# Nanobody variants against an LpdD-like protein

The target was an LpdD-like chaperone-like domain-containing protein from Clostridia.

Target sequence: METDNFWEIKKKLTFTEICVEVRRLGDDYHILVSGGECPHIGCTVLAIPRPSLDGSGKMSSTASVLNVTGHKDEEVCRYLAEKVSAGKKTTVVCTGGIHMDGITKEQIAEIVEAMRIIAGEIVDK

Starting nanobody, numbered sequentially along the chain: DVQLVESGGGLVQPGGSLRLSCAASESISMFDPMAWYRQGPGEQRELVAVIRNLITTTYADSVKGRFTISRDNAKNMVYLLMSNLRPEDTAVYYCNRYGEGPWGQGTQVTVSS

The two are predicted to dock like this:
């Protein structure tokens, strides 16, 4: 059941389906990412908003990462946490990961584009 | 601050080839689109090539079919393979994340006729 404080975004790829569950905790966000062959918690990322260091006046974020598994889960969770934290100007925690053995460059490209779309949908909502 | 250091430029004859390299001081995320730009004498900096993920690329019309952008995230490297070079390709070439940002010194490519 979707509400203003809880919803899901699903994106079907050629080889899996990505599910991103978004829960608001007051002004803050908790995001759970799942997908791939064996859903699991590979990473937990805390992102805190900050003004960009490039002087543009845009928002950015600072991330703290706790890895359970390898580098790929970190990149996905970190991207979502950082992008949403900067866009919503609030604290974000992202957990989960997308497990895929033998993933190809084409499959990784599908994930990257899907995550960009998902991040944009969360920030724009 | 992430630093991007360009290299591989030089003097080359028309029709020649060069491979430019871009070394990042920190890891380059698979989510960071990377780009090559160039600036000729008295000209504005222009976008040459973009790589949005590991495989999806976009090129300026003037370089399509001659230039290839690639990346190796394991080595924190971005490359520009330039083939069939023309005098009009003479410029300082810059690597950066796609978008506005701090610019390095670039690498000079000179194609002499």
């Amino acid at each position: 059941m979707e509400t203003d404080n809880f919803w899901e975004i699903k994106k079907k790829l050629t080889f899996t389906e990505i599910c991103v569950e978004v829960r608001r905790l007051g002004d803050d966000y908790h995001i759970l990412v799942s997908g791939g062959e064996c859903p699991h918690i590979g990473c937990t990322v805390l992102a805190i908003p900050r003004p960009s260091l490039d002087g543009s006046g845009k928002m950015s974020s600072t991330a703290s990462v706790l890895n359970v598994t390898g580098h790929k889960d970190e990149e996905v969770c970190r991207y979502l946490a950082e992008k949403v934290s900067a866009g919503k100007k609030t604290t974000v925690v992202c957990t989960g990961g997308i497990h895929m053995d033998g993933i190809t460059k084409e499959q990784i490209a599908e994930i990257v584009e899907a995550m960009r779309i998902i991040a944009g949908e969360i920030v724009d909502k | 601050d992430v630093q991007l250091v360009e290299s591989g430029g030089g003097l080359v004859q028309p029709g020649g080839s060069l491979r430019l390299s871009c070394a990042a001081s920190e890891s380059i995320s698979m989510f960071d689109p990377m780009a090559w730009y160039r600036q000729g004498p008295g000209e504005q900096r222009e976008l040459v090539a973009v790589i949005r993920n590991l495989i999806t690329t976009t090129y300026a019309d003037s370089v399509k079919g001659r230039f290839t952008i690639s990346r190796d995230n394991a080595k924190n490297m971005v490359y520009l393979l330039m083939s069939n070079l023309r005098p009009e390709d003479t410029a300082v070439y810059y690597c950066n994340r796609y978008g506005e940002g701090p610019w390095g010194q670039g690498t000079q490519v000179t194609v002499s006729s």

The structures and binding effects below, however plausible, were computed rather than measured.

## 1. Phe31Gly

Predicted binding after Phe31Gly was reduced relative to the reference, meaning the best design so far, here the starting nanobody. Binder Phe31, in CDR1, had rested against the target's Glu75, Val76, Tyr79, Val112 and Met115, with a backbone hydrogen bond to Arg116. The glycine variant could not be placed reliably on the target. Removing the ring probably left this largely hydrophobic patch unfilled.

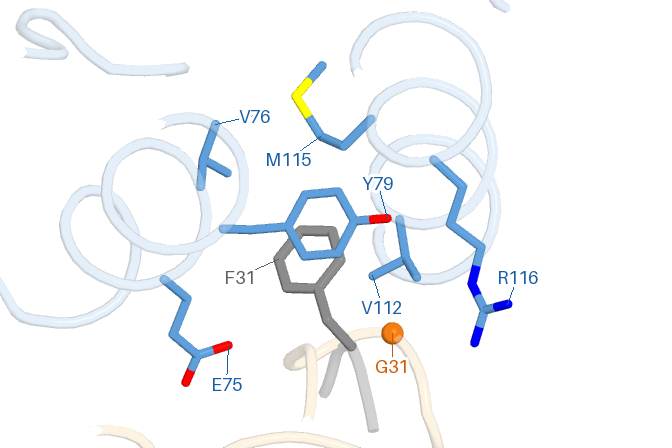
Phe31Gly near target Val76, Tyr79, Val112 and Met115, with the old side chain in gray, the new in orange and target residues in blue. Only one of the repeated predictions is pictured each time, with dashes for its possible hydrogen bonds; the discussion ignores those that don't recur across predictions.

## 2. Ser29Tyr and Met30Phe

With Ser29Tyr and Met30Phe together, modelled binding was weaker. In CDR1, Ser29 had hydrogen-bonded to target Glu75, while Met30 made a backbone hydrogen bond to that glutamate and lay against it and Val112. No dependable binding arrangement emerged for the variant. Two adjacent aromatic rings may have crowded the loop, but their effects could not be separated.

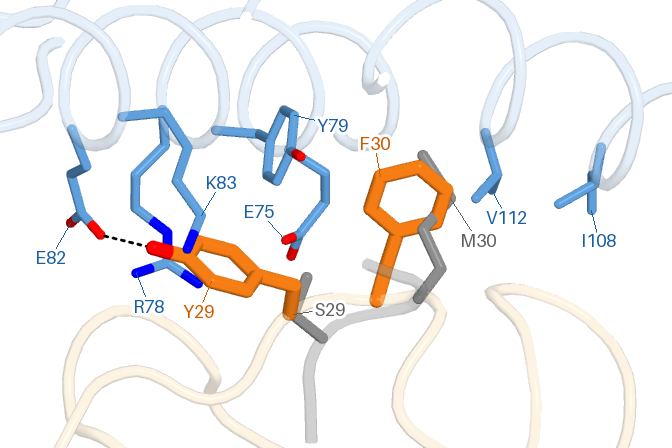
Ser29Tyr and Met30Phe with target residues including Glu75, Tyr79, Ile108 and Val112.

## 3. Ser29Gly

Per the model, Ser29Gly probably lowered affinity for the target. Glycine lacked the hydroxyl that serine could offer target Glu75, and the variant's position on the target was uncertain. The missing polar group, or the extra backbone freedom of glycine, may have unsettled CDR1.

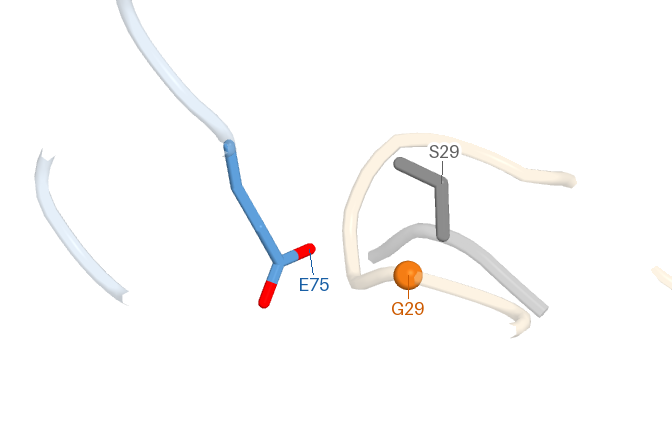
Ser29Gly beside target Glu75.

## 4. Met30Ala

The next mutation was Met30Ala, and predicted affinity fell relative to the reference. Methionine had reached target Glu75 and Val112, whereas the alanine variant gave no trustworthy complex. A lone methyl group was perhaps too little to cover the hydrophobic surface at Val112.

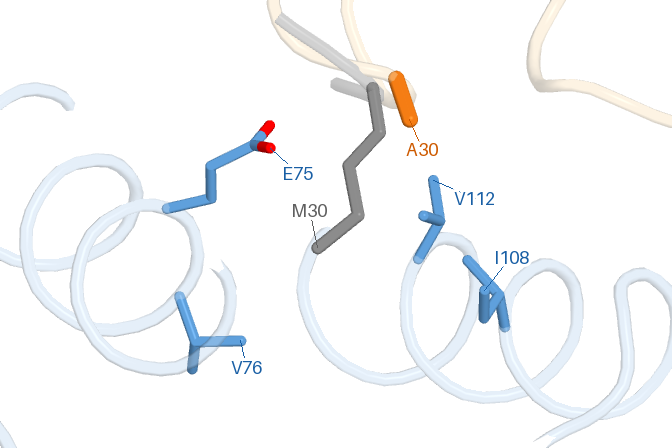
Met30Ala, overlaid on the reference pose, near target Glu75, Val76, Ile108 and Val112.

## 5. Asn53Asp

Grafting Asn53Asp onto the reference greatly improved its predicted grip on the target. Binder Asn53, in CDR2, had sat against target Ala109 and hydrogen-bonded to Glu113. Aspartate kept the Ala109 contact and added one with Val112, but lost the hydrogen bond, as expected when an amide donor becomes a carboxylate.

The loop may have seated better against this helix, although the contacts did not explain so large a gain, especially with acidic Glu113 nearby. The Asp53 variant became the reference.

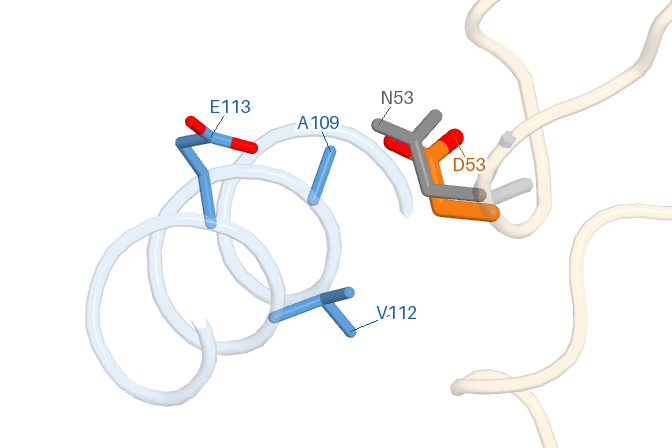
Asn53Asp with target Ala109, Val112 and Glu113.

## 6. Leu54Tyr

In terms of predicted binding, Leu54Tyr was a step backward from the reference. At this CDR2 position, leucine and tyrosine both leaned on target Lys105 and Ile108, whose hydrocarbon portions could suit either side chain. Elsewhere, binder Arg52 came to rest against target Arg116. Closer contact between positive charges might have cost something, but the cause remained unclear, and Leu54 stayed.

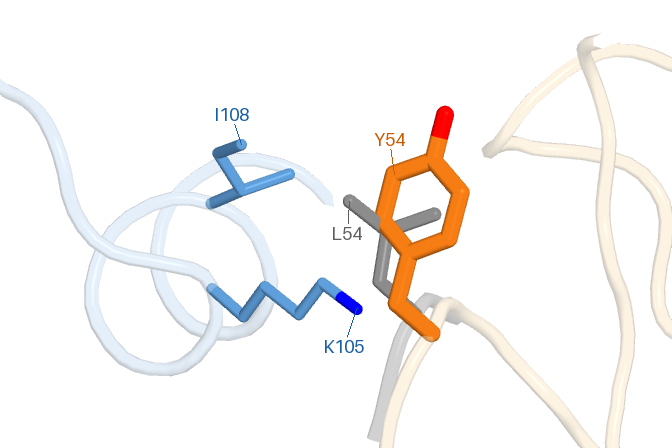
Leu54Tyr beside target Lys105 and Ile108.

## 7. Ile55Val and Thr56Asn

Binding after Ile55Val and Thr56Asn was reduced in the prediction. Ile55, in CDR2, had spanned target Lys105, Glu106 and Ala109; the shorter valine kept the first two but no longer reached Ala109. Binder position 56 only grazed Ala109, whether threonine or asparagine. The lost packing offered a plausible explanation, though neither mutation was tested alone.

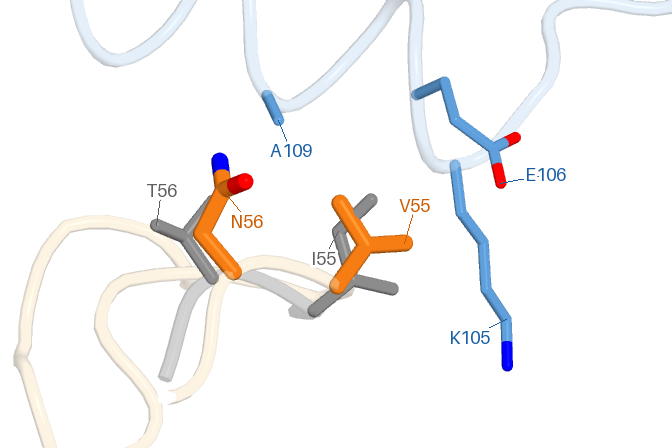
Ile55Val and Thr56Asn with target Lys105, Glu106 and Ala109.

## 8. Leu54Phe and Ile55Leu

After Leu54Phe and Ile55Leu, computed binding was much weaker. The original pair had together covered target Lys105, Glu106, Ile108 and Ala109, and the variant found no convincing way to sit on the target. Both replacements were hydrophobic, which suggested that shape mattered here as well as chemistry. The loss could not be assigned to either one.

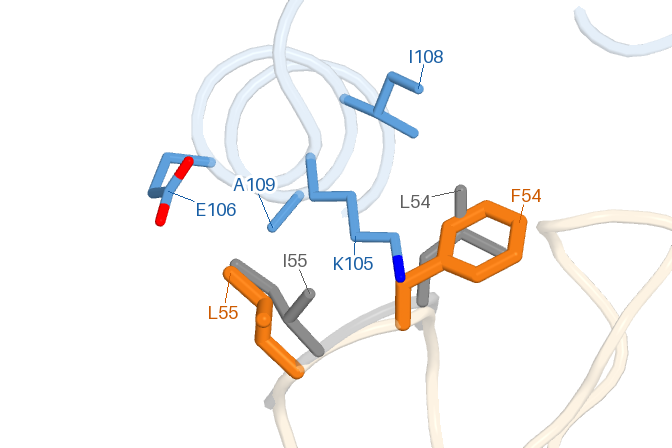
Leu54Phe and Ile55Leu with target Lys105, Glu106, Ile108 and Ala109.

## 9. Met30Val and Leu54Tyr

Per the model, Met30Val with Leu54Tyr probably boosted affinity. In the reference, Met30 had touched target Glu75, Ile108 and Val112 and made a backbone hydrogen bond to Glu75. Valine retained only the Val112 contact. Tyr54 met target Lys105 and Ile108 as leucine had, and binder Asp53 lost its contact with Val112.

A thinner set of contacts did not account for the gain. Since Leu54Tyr alone had hurt on the same reference, the benefit presumably came from Val30 or from the pairing. Both positions bordered target Ile108, so a compact valine may have left more room for tyrosine. Both mutations were carried forward.

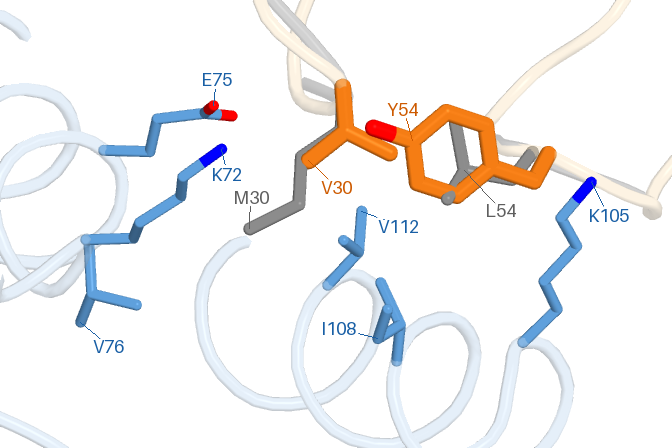
Met30Val and Leu54Tyr with target residues including Glu75, Lys105, Ile108 and Val112.

## 10. Pro33Val

Next came Pro33Val, which raised predicted affinity relative to the reference. This CDR1 residue only brushed target Arg116 before and after, so direct contacts did not explain the result. Releasing proline's backbone constraint may have helped the loop present nearby Phe31. Val33 joined the reference.

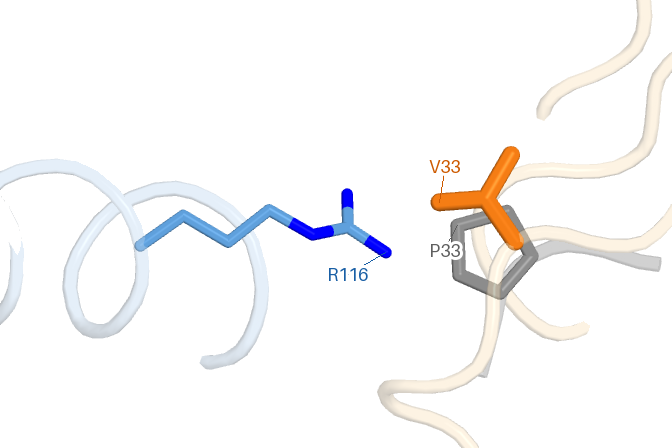
Pro33Val near target Arg116.

## 11. Val30Phe and Tyr54Ser

Introducing Val30Phe and Tyr54Ser into the reference greatly loosened its modelled grip. Phe30 lay against target Ile108 in place of Val112. Ser54 still touched Lys105 and Ile108 and formed hydrogen bonds to the target backbone at Lys105 and Ala109, while binder Ser29 gained packing against Glu75.

The new hydrogen bonds did not rescue the variant. Leaving Val112, or covering less surface with the small serine, could each have contributed.

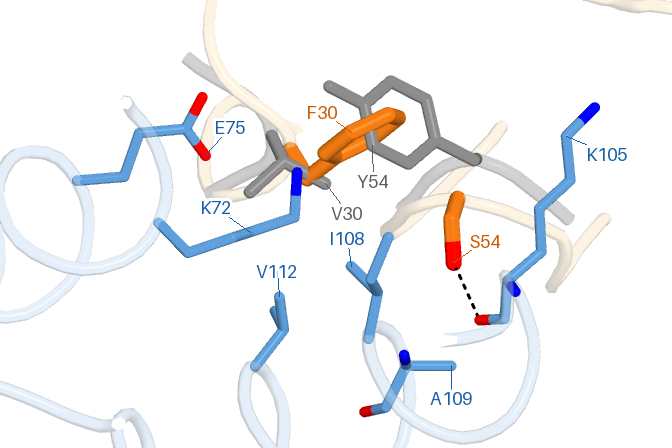
Val30Phe and Tyr54Ser with target residues including Lys105, Ile108, Ala109 and Val112.

## 12. Phe31Met

For predicted binding, Phe31Met was a step back from the reference. Methionine preserved the contacts with target Tyr79, Val112 and Met115 and the backbone hydrogen bond to Arg116, but lost Glu75 and Val76. Binder Val30 picked up a backbone hydrogen bond to Glu75, which was evidently not enough. A flexible hydrophobic chain seemed to fill this patch less completely than a broad, rigid ring.

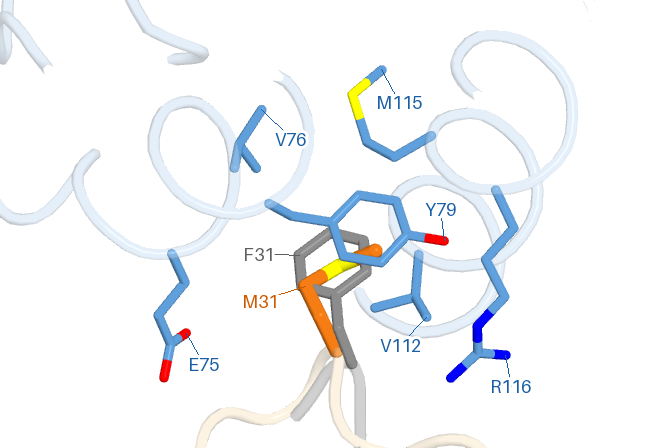
Phe31Met among target Glu75, Val76, Tyr79, Val112, Met115 and Arg116.

## 13. Ser29Tyr and Phe31Tyr

Predicted binding after Ser29Tyr and Phe31Tyr was sharply reduced. By this stage Ser29 only skimmed target Glu75, while Phe31 still filled its patch around Val76, Tyr79, Val112 and Met115. The variant's placement was unreliable. An added hydroxyl at position 31 may have been hard to bury, but the bulk at position 29 could equally have been responsible.

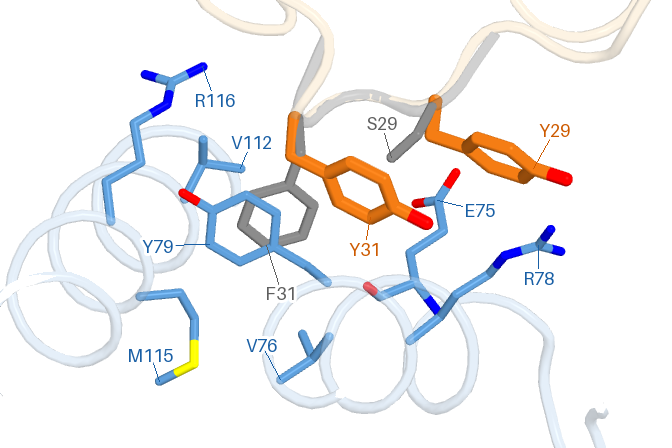
Ser29Tyr and Phe31Tyr, overlaid on the reference pose, with target residues including Glu75, Tyr79, Val112 and Met115.

## 14. Ser29Tyr

With Ser29Tyr alone, modelled binding was far weaker. Tyrosine made only glancing contact with target Glu75 and Arg78, and the nanobody shifted on the target. The large ring apparently disturbed the fit without earning useful packing. This mutation could therefore have sufficed for the loss in variant 13, leaving the effect of Tyr31 unresolved.

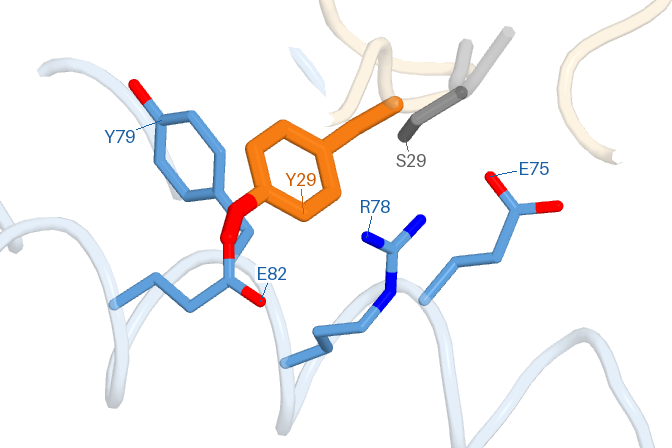
Ser29Tyr near target Glu75, Arg78, Tyr79 and Glu82.

## 15. Phe31Leu and Arg52Trp

Per the model, Phe31Leu with Arg52Trp probably lowered affinity by a wide margin. Binder Arg52, in CDR2, had formed a salt bridge with target Glu113 and a backbone hydrogen bond with Arg116, despite lying near that residue's like charge. Tryptophan could not supply the salt bridge, and leucine removed the ring from the Phe31 patch. No credible complex was obtained, and either change might have been to blame.

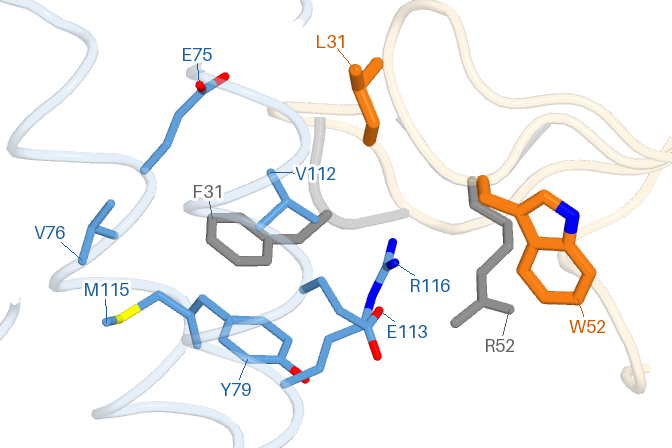
Phe31Leu and Arg52Trp, overlaid on the reference pose, with target residues including Tyr79, Val112, Glu113 and Arg116.

## 16. Asp53Phe

The following mutation, Asp53Phe, lowered predicted affinity steeply relative to the reference. Aspartate had sat against target Ala109, and the phenylalanine variant could not be positioned with confidence. Both asparagine and aspartate had fitted here, so the space against the helix was probably too tight for a ring.

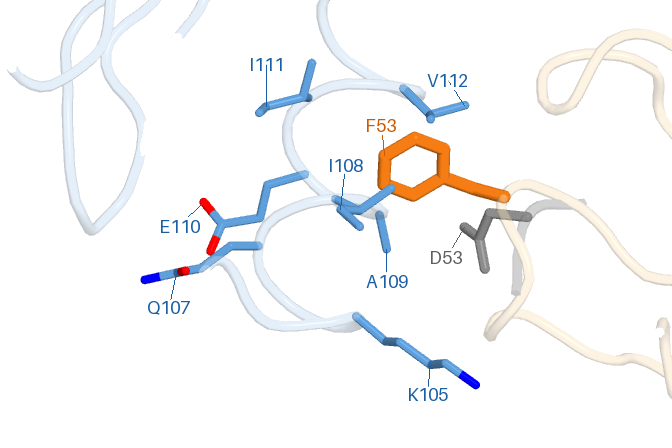
Asp53Phe, overlaid on the reference pose, near target residues including Ile108, Ala109, Glu110 and Val112.

## 17. Arg52Asp

Placing Arg52Asp in the reference greatly loosened its predicted grip. Aspartate formed a salt bridge with target Arg116, removing the like-charge pairing, but gave up the bridge to Glu113 and the backbone hydrogen bond to Arg116. Binder Val30 gained contact with target Ile108, while Ile55 lost Lys105.

The two salt bridges were apparently not interchangeable. The short acidic side chain may have pulled CDR2 out of place or been repelled by Glu113.

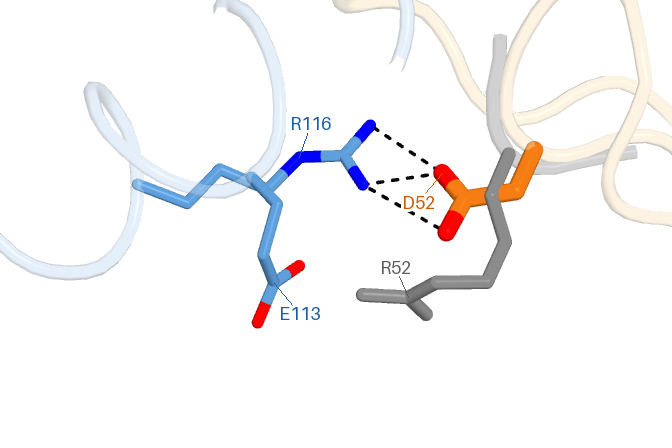
Arg52Asp with target Glu113 and Arg116.

## 18. Ile55Met

In terms of computed binding, Ile55Met was a step down from the reference. Methionine kept target Lys105 and Glu106 but lost Ala109, just as valine had in variant 7. Since one replacement was longer and the other shorter, isoleucine's particular branched shape seemed to be what reached all three. Ile55 stayed.

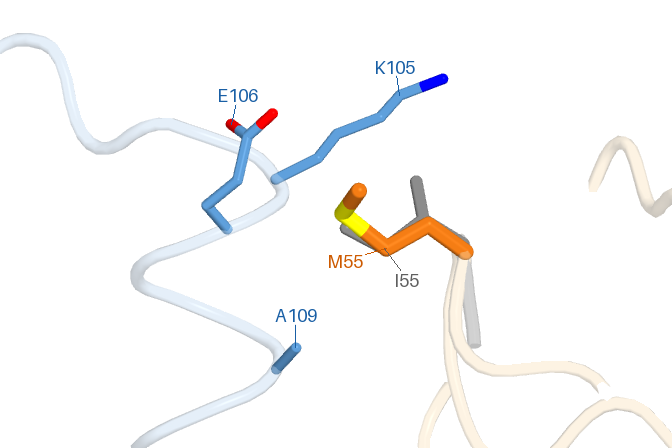
Ile55Met with target Lys105, Glu106 and Ala109.

## Final design

The best design was variant 10, which carried Met30Val, Pro33Val, Asn53Asp and Leu54Tyr. It was predicted to bind far better than the starting nanobody, with a confidently modelled interface.

Final sequence: DVQLVESGGGLVQPGGSLRLSCAASESISVFDVMAWYRQGPGEQRELVAVIRDYITTTYADSVKGRFTISRDNAKNMVYLLMSNLRPEDTAVYYCNRYGEGPWGQGTQVTVSS

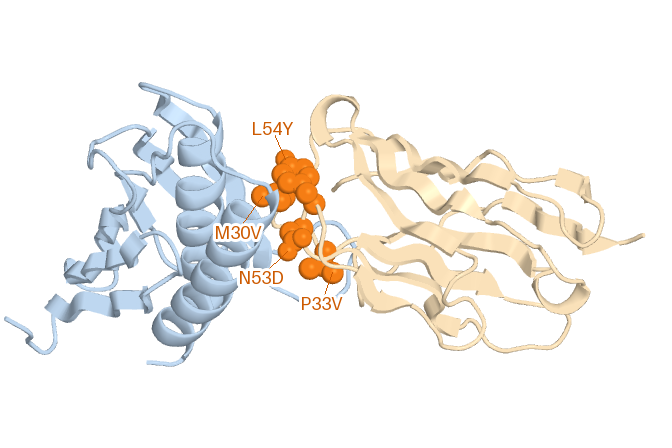
The whole final complex, with the target in pale blue, the binder in pale orange and side chains that differ from the start as orange spheres.

## What the predictions favored

The target's site was mainly helical, and binder positions 30 and 31 in CDR1 and 52 to 55 in CDR2 carried the interface. The predictions favored phenylalanine at 31, filling the patch formed by target Glu75, Val76, Tyr79, Val112 and Met115. Beside it they favored a compact hydrophobic valine at 30 against Val112, though its benefit was seen only together with Tyr54. At the margins, a small serine suited position 29, and valine did better than proline at 33.

In CDR2, they favored arginine at 52 to pair with target Glu113, a short aspartate at 53 against Ala109, and isoleucine at 55 across Lys105, Glu106 and Ala109. Tyrosine at 54, over Lys105 and Ile108, was favored only alongside Val30.

The predictions argued against glycine at 29 or 31, alanine at 30, methionine at 31 or 55, aromatic bulk at 29 or 53, and charge reversal at 52. New hydrogen bonds or salt bridges did not make up for disrupting the existing fit to these helices.